# Designing a nanobody against HypA

The target is hydrogenase maturation factor HypA from an Archaeoglobi archaeon.

Target sequence: MHEYSVAYQIYETLKNVISEREDVKRVRKVSLEIGELTMINPEQLEFCFRAIISDDELMSSAELEIEMKKAEVECGRCGRIDEPIMGIFICPKCGGTLKISGGRDLIIKSVDLEVES

Starting nanobody, numbered sequentially rather than by an antibody scheme: QVQLVQSGGGLVQAGGSLRLSCAASVRLSDILGVGWYRQAPGKQRELVADINRSGRTNYADSGKGRFTISRDNAKNTVYLQMNRLKPEDTAVYYCHAVYMIDGFDDAWGQGTQVTVSS

This is the structural model for those sequences.
Amino acid sequence: MHEYSVAYQIYETLKNVISEREDVKRVRKVSLEIGELTMINPEQLEFCFRAIISDDELMSSAELEIEMKKAEVECGRCGRIDEPIMGIFICPKCGGTLKISGGRDLIIKSVDLEVES
Amino acid sequence: QVQLVQSGGGLVQAGGSLRLSCAASVRLSDILGVGWYRQAPGKQRELVADINRSGRTNYADSGKGRFTISRDNAKNTVYLQMNRLKPEDTAVYYCHAVYMIDGFDDAWGQGTQVTVSS
């Protein structure tokens, strides 16, 4: 996973969303939710985003806020598993198959704008 | 391909200072941002500081108030000044650049060891 490519895709998405408004002075904050199974390093993503937005008049001062979301891990026999799975998809209690949900998405949760009054 | 050549590491006593250098093979005006990271044995690589093309800086809490990132466009070099060093600053330090010459890409320096003795 190349964090700079992900940061660029986020930037382009935001540009498109913001271009539909006529009253935006600047972007103050972009809030992301990133699943742990995406394998995205949040510090590298933040750095790449700060670099990519540096010349954009509306976005150059934007802060990126990232919430990392865990996957939900469940064994059919043992129930919810709270232990780290470490790339192994076998239940540590019984050796059965684990069911994993969530944790695979990157979502732009909100964009905080400064607008003209 | 952009090349980043690091220098300036070494052994220093606690309370001392070091300046790390990251020299780029292209003009800094072609680089969108430069970040310094560190990685101690058995730990994940962590961002320490970065500077973007406009000159805006960002510092992680671990080095805030002690570390200063800067650049010298004439020398195509980015610096990390580290003051009041502590043993927990011991790590391999890496510079990382994001640039757009023929599309977006990045480069990493080779790493330099910083060791802070008590």
């Amino acid at each position: 996973m190349h964090e700079y490519s992900v940061a660029y895709q986020i930037y382009e998405t935001l540009k498109n969303v913001i271009s539909e408004r006529e009253d935006v002075k600047r972007v103050r904050k972009v809030s992301l939710e990133i699943g742990e199974l995406t394998m995205i390093n949040p510090e590298q993503l933040e750095f790449c985003f700060r670099a990519i937005i540096s010349d954009d008049e509306l976005m150059s001062s934007a802060e990126l806020e990232i919430e990392m979301k865990k996957a939900e891990v469940e064994c059919g026999r043992c129930g919810r598993i709270d232990e780290p799975i470490m790339g192994i998809f076998i239940c540590p209690k019984c050796g059965g198959t684990l069911k994993i949900s969530g944790g695979r998405d990157l979502i732009i949760k909100s964009v905080d704008l400064e607008v003209e009054s | 391909q952009v090349q980043l050549v690091q220098s300036g590491g070494g052994l220093v006593q606690a309370g001392g200072s070091l300046r790390l250098s990251c020299a780029a093979s292209v003009r800094l005006s072609d680089i969108l941002g430069v970040g310094w990271y560190r990685q101690a044995p058995g730990k994940q690589r962590e961002l320490v500081a970065d500077i973007n093309r406009s000159g805006r800086t960002n510092y992680a809490d671990s080095g805030k108030g002690r570390f200063t990132i800067s650049r010298d466009n004439a020398k195509n070099t980015v610096y990390l000044q580290m003051n009041r060093l502590k043993p927990e600053d011991t790590a391999v330090y890496y510079c990382h650049a994001v640039y757009m010459i023929d599309g977006f890409d990045d480069a990493w320096g080779q790493g330099t060891q910083v060791t802070v003795s008590s």

All structures and binding outcomes here are computed predictions, not measurements.

## CDR2 and CDR3 against the target's helices

Q: Say we engineer D50W, V98I and D105W into the starting binder. Gain, loss or no real change in predicted binding?

A: A large predicted loss. In the starting design, CDR2's Asp50 rests on target Phe47 and forms a salt bridge with target Arg50. In CDR3, Val98 touches target Tyr4, Phe47 and Cys48, while Asp105 hydrogen-bonds to Tyr4. The variant cannot be placed reliably, perhaps because it trades two charged groups for bulky rings.

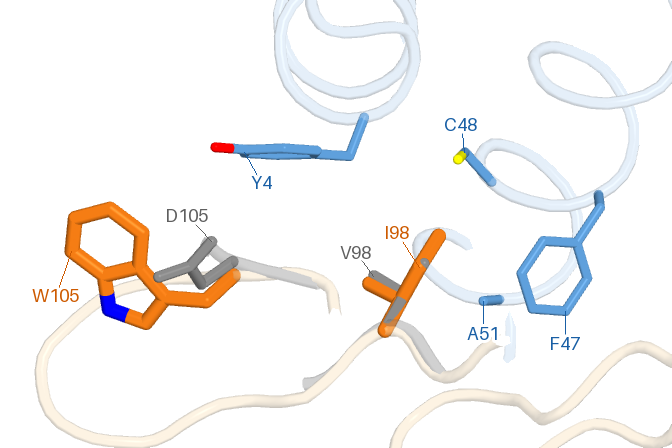
V98I and D105W overlaid on the earlier pose near target Tyr4, Phe47, Cys48 and Ala51, with old side chains gray, new ones orange and target residues blue. Each close-up shows one of several predicted models, with close polar atoms joined by dashes; the text goes by what most predictions agree on, which may be fewer bonds.

Q: Is the combination of N52G, R56K and N58S predicted to be deleterious to binding?

A: Yes, strongly. In the starting CDR2, Asn52 touches target Ser54, Arg56 hydrogen-bonds to the backbone of target Ser60 and touches Ser61, and Asn58 lies against target Arg50. No dependable pose emerges. Shrinking both asparagines may leave too little surface against the target.

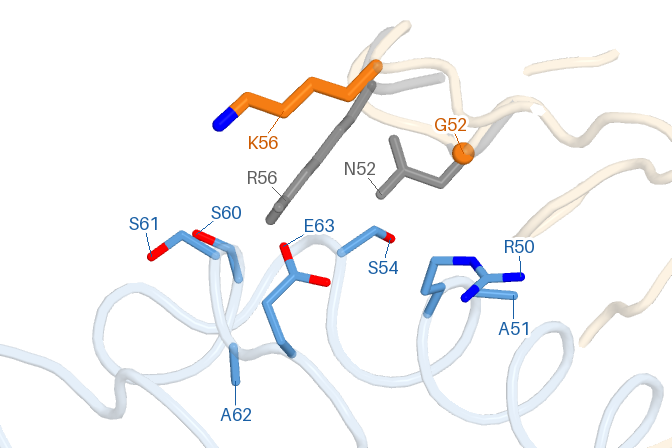
R56K and N52G overlaid on the earlier pose near target Ser54, Ser60 and Ser61.

Q: Does modelled binding survive S54N and D102E intact?

A: No, it weakens greatly, and the variant's placement is uncertain. The binder's Ser54, in CDR2, only grazes the target's own Ser54, and Asp102 in CDR3 has no lasting contact. Those contacts do not explain the loss.

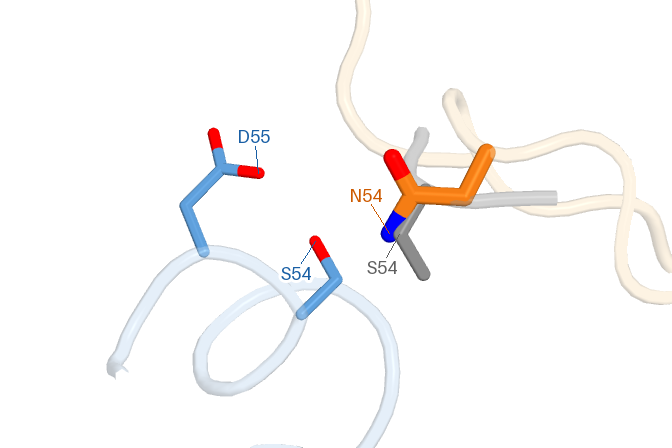
The binder's S54N beside target Ser54 and Asp55.

Q: Say we pair S54N with D106E instead. Gain, loss or no real change?

A: A large predicted loss, without a reliable pose. CDR3's Asp106 lies against target Tyr4, and glutamate keeps its charge while adding one carbon, so the cause is unclear. The starting binder remains the best design so far.

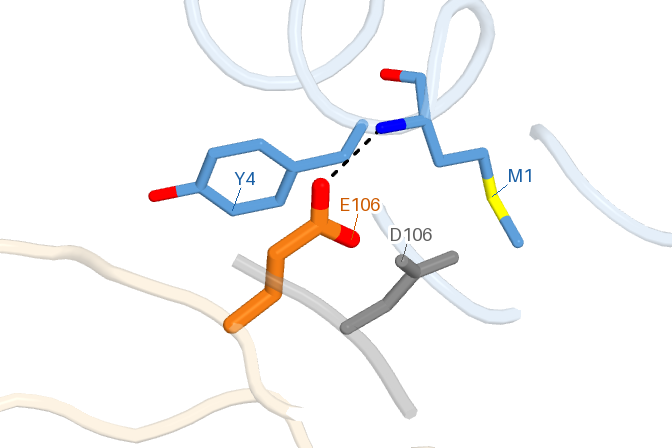
D106E beside target Met1 and Tyr4.

## Around target Ala51 and Tyr4

Q: Are N52L and R56K together predicted to be deleterious?

A: No, they are predicted to be advantageous. Binder position 52 moves its contact from target Ser54 to Ala51, a small nonpolar partner that plausibly suits leucine. Lys56 gives up the arginine's contacts with target Ser60 and Ser61, so these appear dispensable.

Elsewhere in the binder, Val98 reaches target Ala51, and Arg45 and Phe104 gain backbone hydrogen bonds with target Asn41 and Tyr4, respectively. Binder Asp105 loses its bond to Tyr4. Neither mutation can take sole credit, and both carry forward in the best design so far.

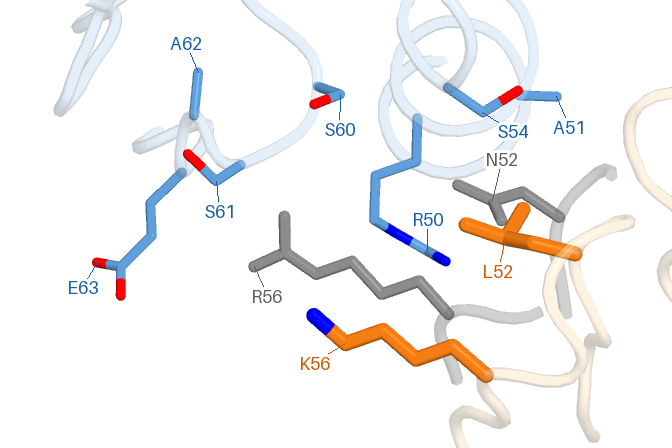
N52L and R56K near target Ala51, Ser54, Ser60 and Ser61.

Q: Does predicted binding survive G33W and D106W intact?

A: No, it falls far below that of the best design so far. CDR1's Gly33 just brushes target Phe47 and Ala51, and binder Asp106 lies against target Tyr4. The variant has no trustworthy pose, possibly because tryptophan needs more room than these sites offer.

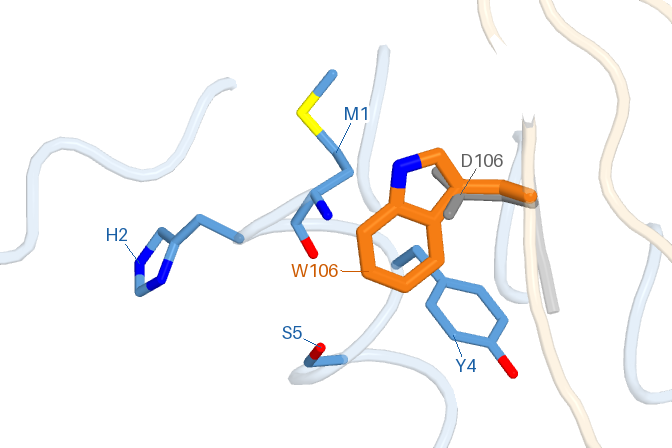
D106W overlaid on the earlier pose near target Met1, His2, Tyr4 and Ser5.

Q: Say we introduce I101V, F104I and D106E into CDR3. Gain, loss or no real change?

A: A predicted gain. Binder position 101 has no steady contact before or after. Ile104 keeps the phenylalanine's backbone hydrogen bond to target Tyr4 and its packing against Tyr4, Tyr8 and Ile52, losing only Tyr11. This patch apparently accepts a nonpolar side chain without a ring.

Binder Glu106 stays against Tyr4 and adds a hydrogen bond to the backbone of target Met1, perhaps through its longer reach. D106E also appeared in a losing variant, so its effect may depend on context. All three mutations join the best design so far.

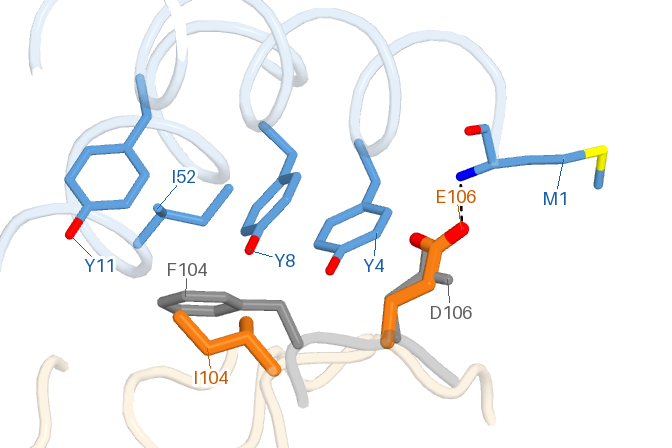
F104I and D106E near target Met1, Tyr4, Tyr8, Tyr11 and Ile52.

## CDR1 and the neighboring loops

Q: Is G33L with V98T predicted to be deleterious?

A: Yes, severely, and no pose is convincing. Binder Val98 sits among target Tyr4, Phe47, Cys48 and Ala51, largely nonpolar surroundings that may not satisfy threonine's hydroxyl. Leucine at binder position 33 could also crowd Phe47 and Ala51.

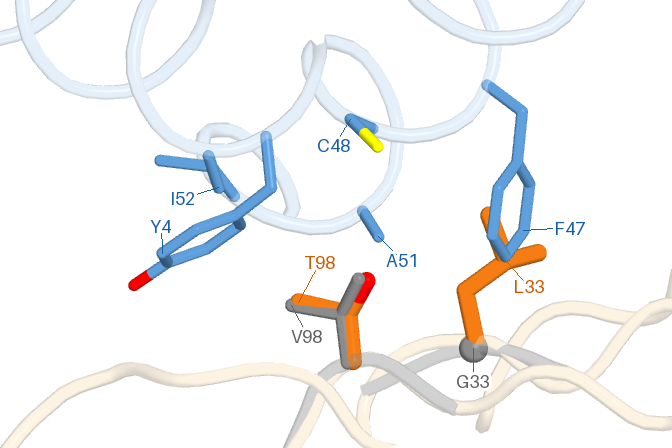
V98T and G33L overlaid on the earlier pose near target Tyr4, Phe47, Cys48 and Ala51.

Q: Does modelled binding survive L32V and V98I intact?

A: No, it weakens greatly, leaving the pose unresolved. CDR1's Leu32 rests on target Ala51, which a shorter valine may struggle to reach. Isoleucine at binder position 98 adds a carbon where valine already meets four target residues and may fit snugly.

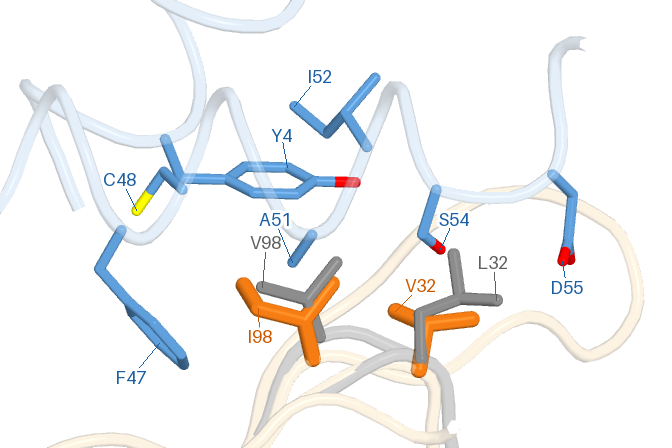
V98I and L32V near target Tyr4, Phe47, Cys48 and Ala51.

Q: Say we engineer D30I and S54N into the binder. Gain, loss or no real change?

A: A predicted gain. Position 30 in CDR1 has no steady contact as either residue, and binder position 54 goes from none to a glancing touch on target Ser54. Binder Leu32 now reaches target Ile52, and binder Leu52 adds target Phe47 and Arg50. Meanwhile, binder Val98 leaves Ala51, and binder Arg45 and Ile104 lose their backbone hydrogen bonds to the target.

The benefit may be indirect, through how the loops settle, and S54N was also in two losing variants. Both mutations enter the best design so far.

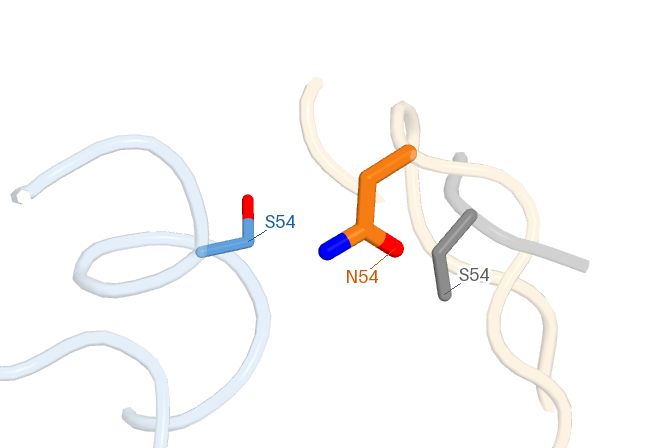
The binder's S54N beside target Ser54.

Q: Are G33Y, V34M and I104V together predicted to be deleterious?

A: Yes, strongly, with no reliable placement. Binder Gly33 and Val34 both skim target Phe47, so larger residues may crowd it. Valine at binder position 104 may also be too short to span target Tyr4, Tyr8 and Ile52 as isoleucine does.

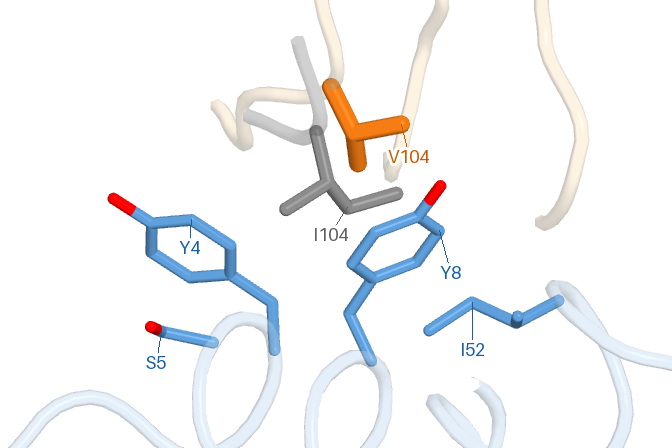
I104V overlaid on the earlier pose near target Tyr4, Tyr8 and Ile52.

## Around target Phe47 and Arg50

Q: Does predicted binding survive N54G and N58Q intact?

A: No, it drops sharply. Binder Gly54 loses the light touch on target Ser54. Where binder Asn58 lay against target Arg50, the longer glutamine only grazes Arg50 and Glu46.

In the binder's framework, Tyr37 gains target Met1 and Arg45 gains a backbone hydrogen bond with target Gln44, but Leu47 loses its packing and backbone bond with target Glu43. Binder Leu32 leaves target Ile52, and binder Lys56 comes close to Arg50, where the two positive charges probably repel.

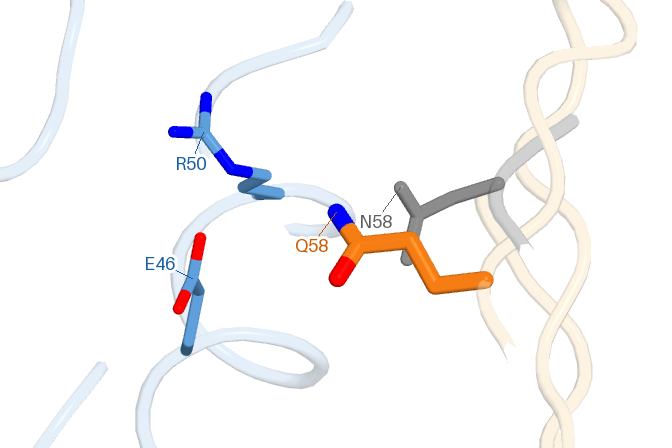
N58Q beside target Glu46 and Arg50.

Q: Say we introduce G33P, L52A and R53E. Gain, loss or no real change?

A: A large predicted loss, with no dependable pose. Alanine is unlikely to cover target Phe47, Arg50 and Ala51 as binder Leu52 does. Glutamate at binder position 53 replaces an arginine that forms a salt bridge with target Asp55, inviting repulsion. Proline may also distort CDR1.

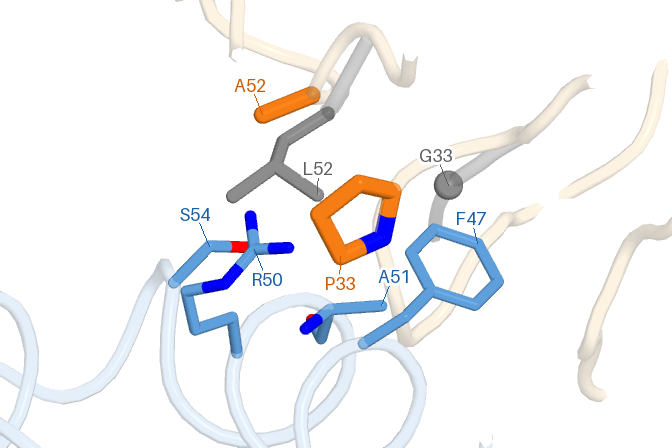
L52A and G33P overlaid on the earlier pose near target Phe47, Arg50 and Ala51.

Q: Is the set L32W, N54S and N58D predicted to be deleterious?

A: Yes, severely, and the pose is uncertain. Tryptophan may be too large for binder Leu32's place against target Ala51 and Ile52, while N54S restores the starting serine. Aspartate at binder position 58 could in principle pair with target Arg50, but no benefit shows in this combination.

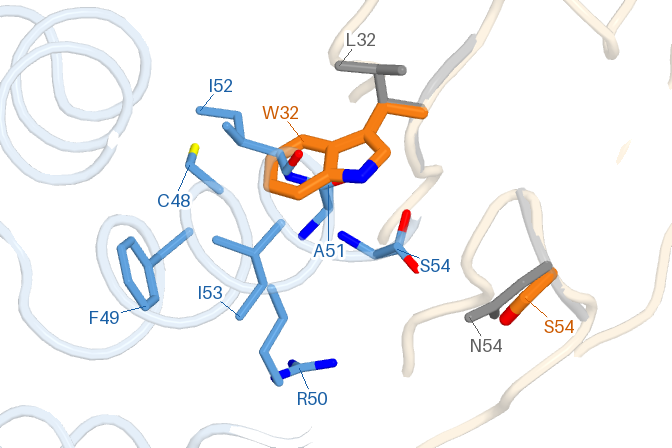
L32W and N54S overlaid on the earlier pose near target Ala51, Ile52 and Ser54.

Q: Does modelled binding survive L32P and V98I intact?

A: No, it weakens greatly and the binder shifts. Its Pro32 keeps target Ala51 but loses Ile52, while its Ile98 adds Ala51 to valine's partners, Tyr4 and Cys48. The framework picks up contacts with target Met1 and Gln44. However, binder Leu47 leaves target Glu43 and binder Asp50 loses its salt bridge to Arg50, which probably outweighs those additions.

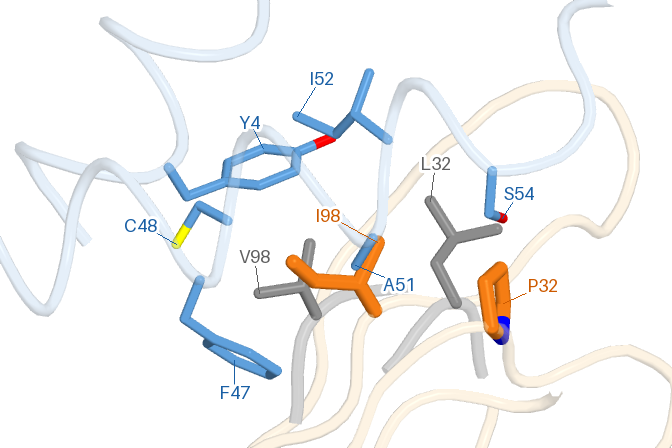
V98I and L32P near target Tyr4, Cys48, Ala51 and Ile52.

Q: Say we put G35N and L52R into the binder. Gain, loss or no real change?

A: A large predicted loss, and the variant cannot be placed with confidence. Binder Gly35 brushes target Phe47, where there may be little room for asparagine. Arginine at binder position 52 would replace leucine's nonpolar packing with a positive charge beside target Arg50.

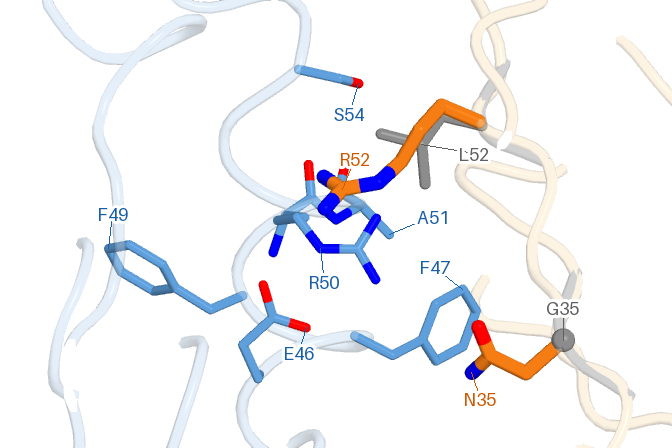
L52R and G35N overlaid on the earlier pose near target Phe47, Arg50 and Ala51.

Q: Are V34Y and D50Y together predicted to be deleterious?

A: Yes, strongly. Binder Tyr34 only skims target Phe47, as valine did. Binder Tyr50 keeps the Phe47 contact but cannot form aspartate's salt bridge with target Arg50, a likely cost.

Binder Leu32 and Asn58 lose target Ile52 and Arg50, respectively, and binder Leu47 loses its backbone bond to target Glu43. New framework contacts with target Met1 and Gln44, and a salt bridge from binder Arg45 to target Glu3, do not compensate.

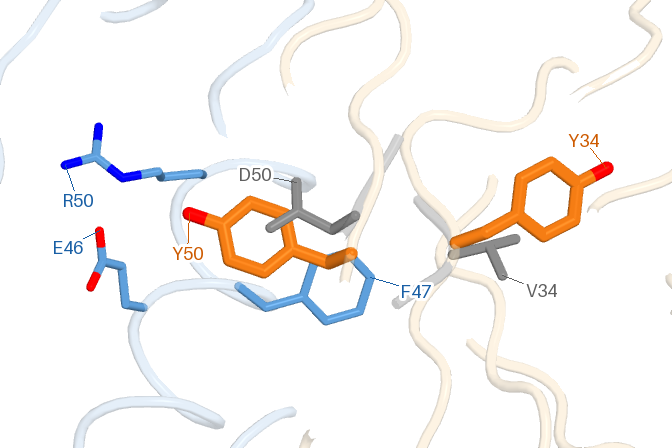
D50Y and V34Y near target Glu46, Phe47 and Arg50.

Q: Does predicted binding survive G33S and D50E intact?

A: No, it falls steeply, with no reliable pose. Glutamate keeps the charge of binder Asp50, but its extra length may spoil the fit against target Phe47 and Arg50. Even serine may be too much at binder position 33, which could need glycine's small size or flexibility.

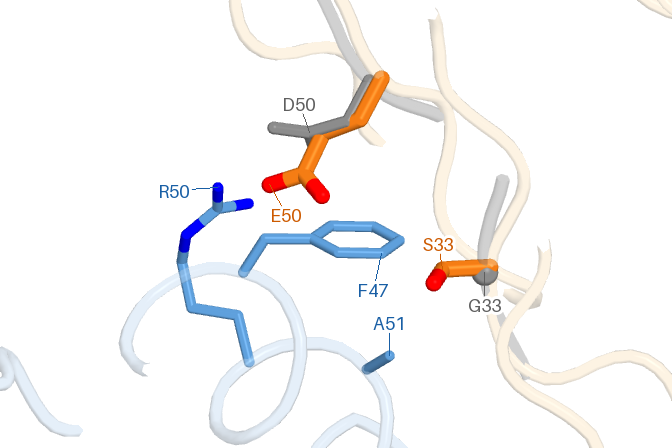
D50E and G33S overlaid on the earlier pose near target Phe47, Arg50 and Ala51.

## The whole interface

The best design overall carries D30I, N52L, S54N, R56K, I101V, F104I and D106E. It is predicted to bind far better than the starting nanobody, with a confidently modelled interface.

Final sequence: QVQLVQSGGGLVQAGGSLRLSCAASVRLSIILGVGWYRQAPGKQRELVADILRNGKTNYADSGKGRFTISRDNAKNTVYLQMNRLKPEDTAVYYCHAVYMVDGIDEAWGQGTQVTVSS

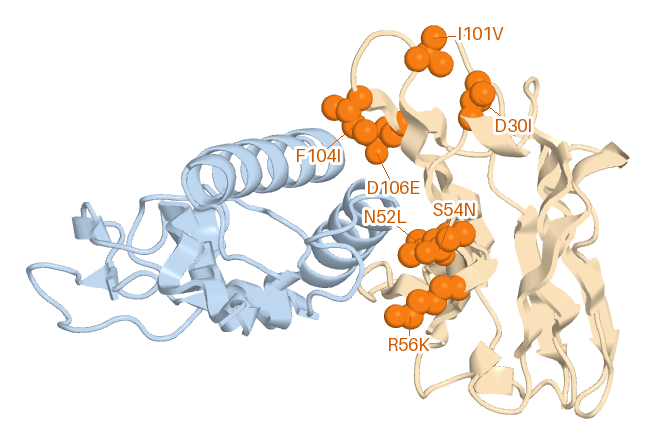
The final complex, with the target pale blue, the binder pale orange and side chains that differ from the start shown as orange spheres.

The predictions favor well-fitted nonpolar side chains against the target's helices. In the binder, Leu32 covers target Ala51 and Ile52, and Leu52 covers target Phe47, Arg50 and Ala51. Binder Val98, Met100, Ile104 and Glu106 share the patch formed by target Tyr4, Tyr8, Cys48 and Ile52.

They also favor keeping two salt bridges, from binder Asp50 to target Arg50 and from binder Arg53 to target Asp55, with binder Asn58 resting against Arg50. Binder Leu47 holds target Glu43, a backbone hydrogen bond missing from all three losing variants whose poses can be read. Binder Tyr37, Arg45, His96 and Trp108 surround target Gln44.

The predictions disfavor replacing the binder's Gly33, Leu32, Asp50 or Val98, adding bulk at positions 34 and 35, shrinking Leu52 or Ile104, and placing like charges near target Arg50 or Asp55. Because every variant combines mutations, these preferences are inferences from combinations rather than proven effects of single residues.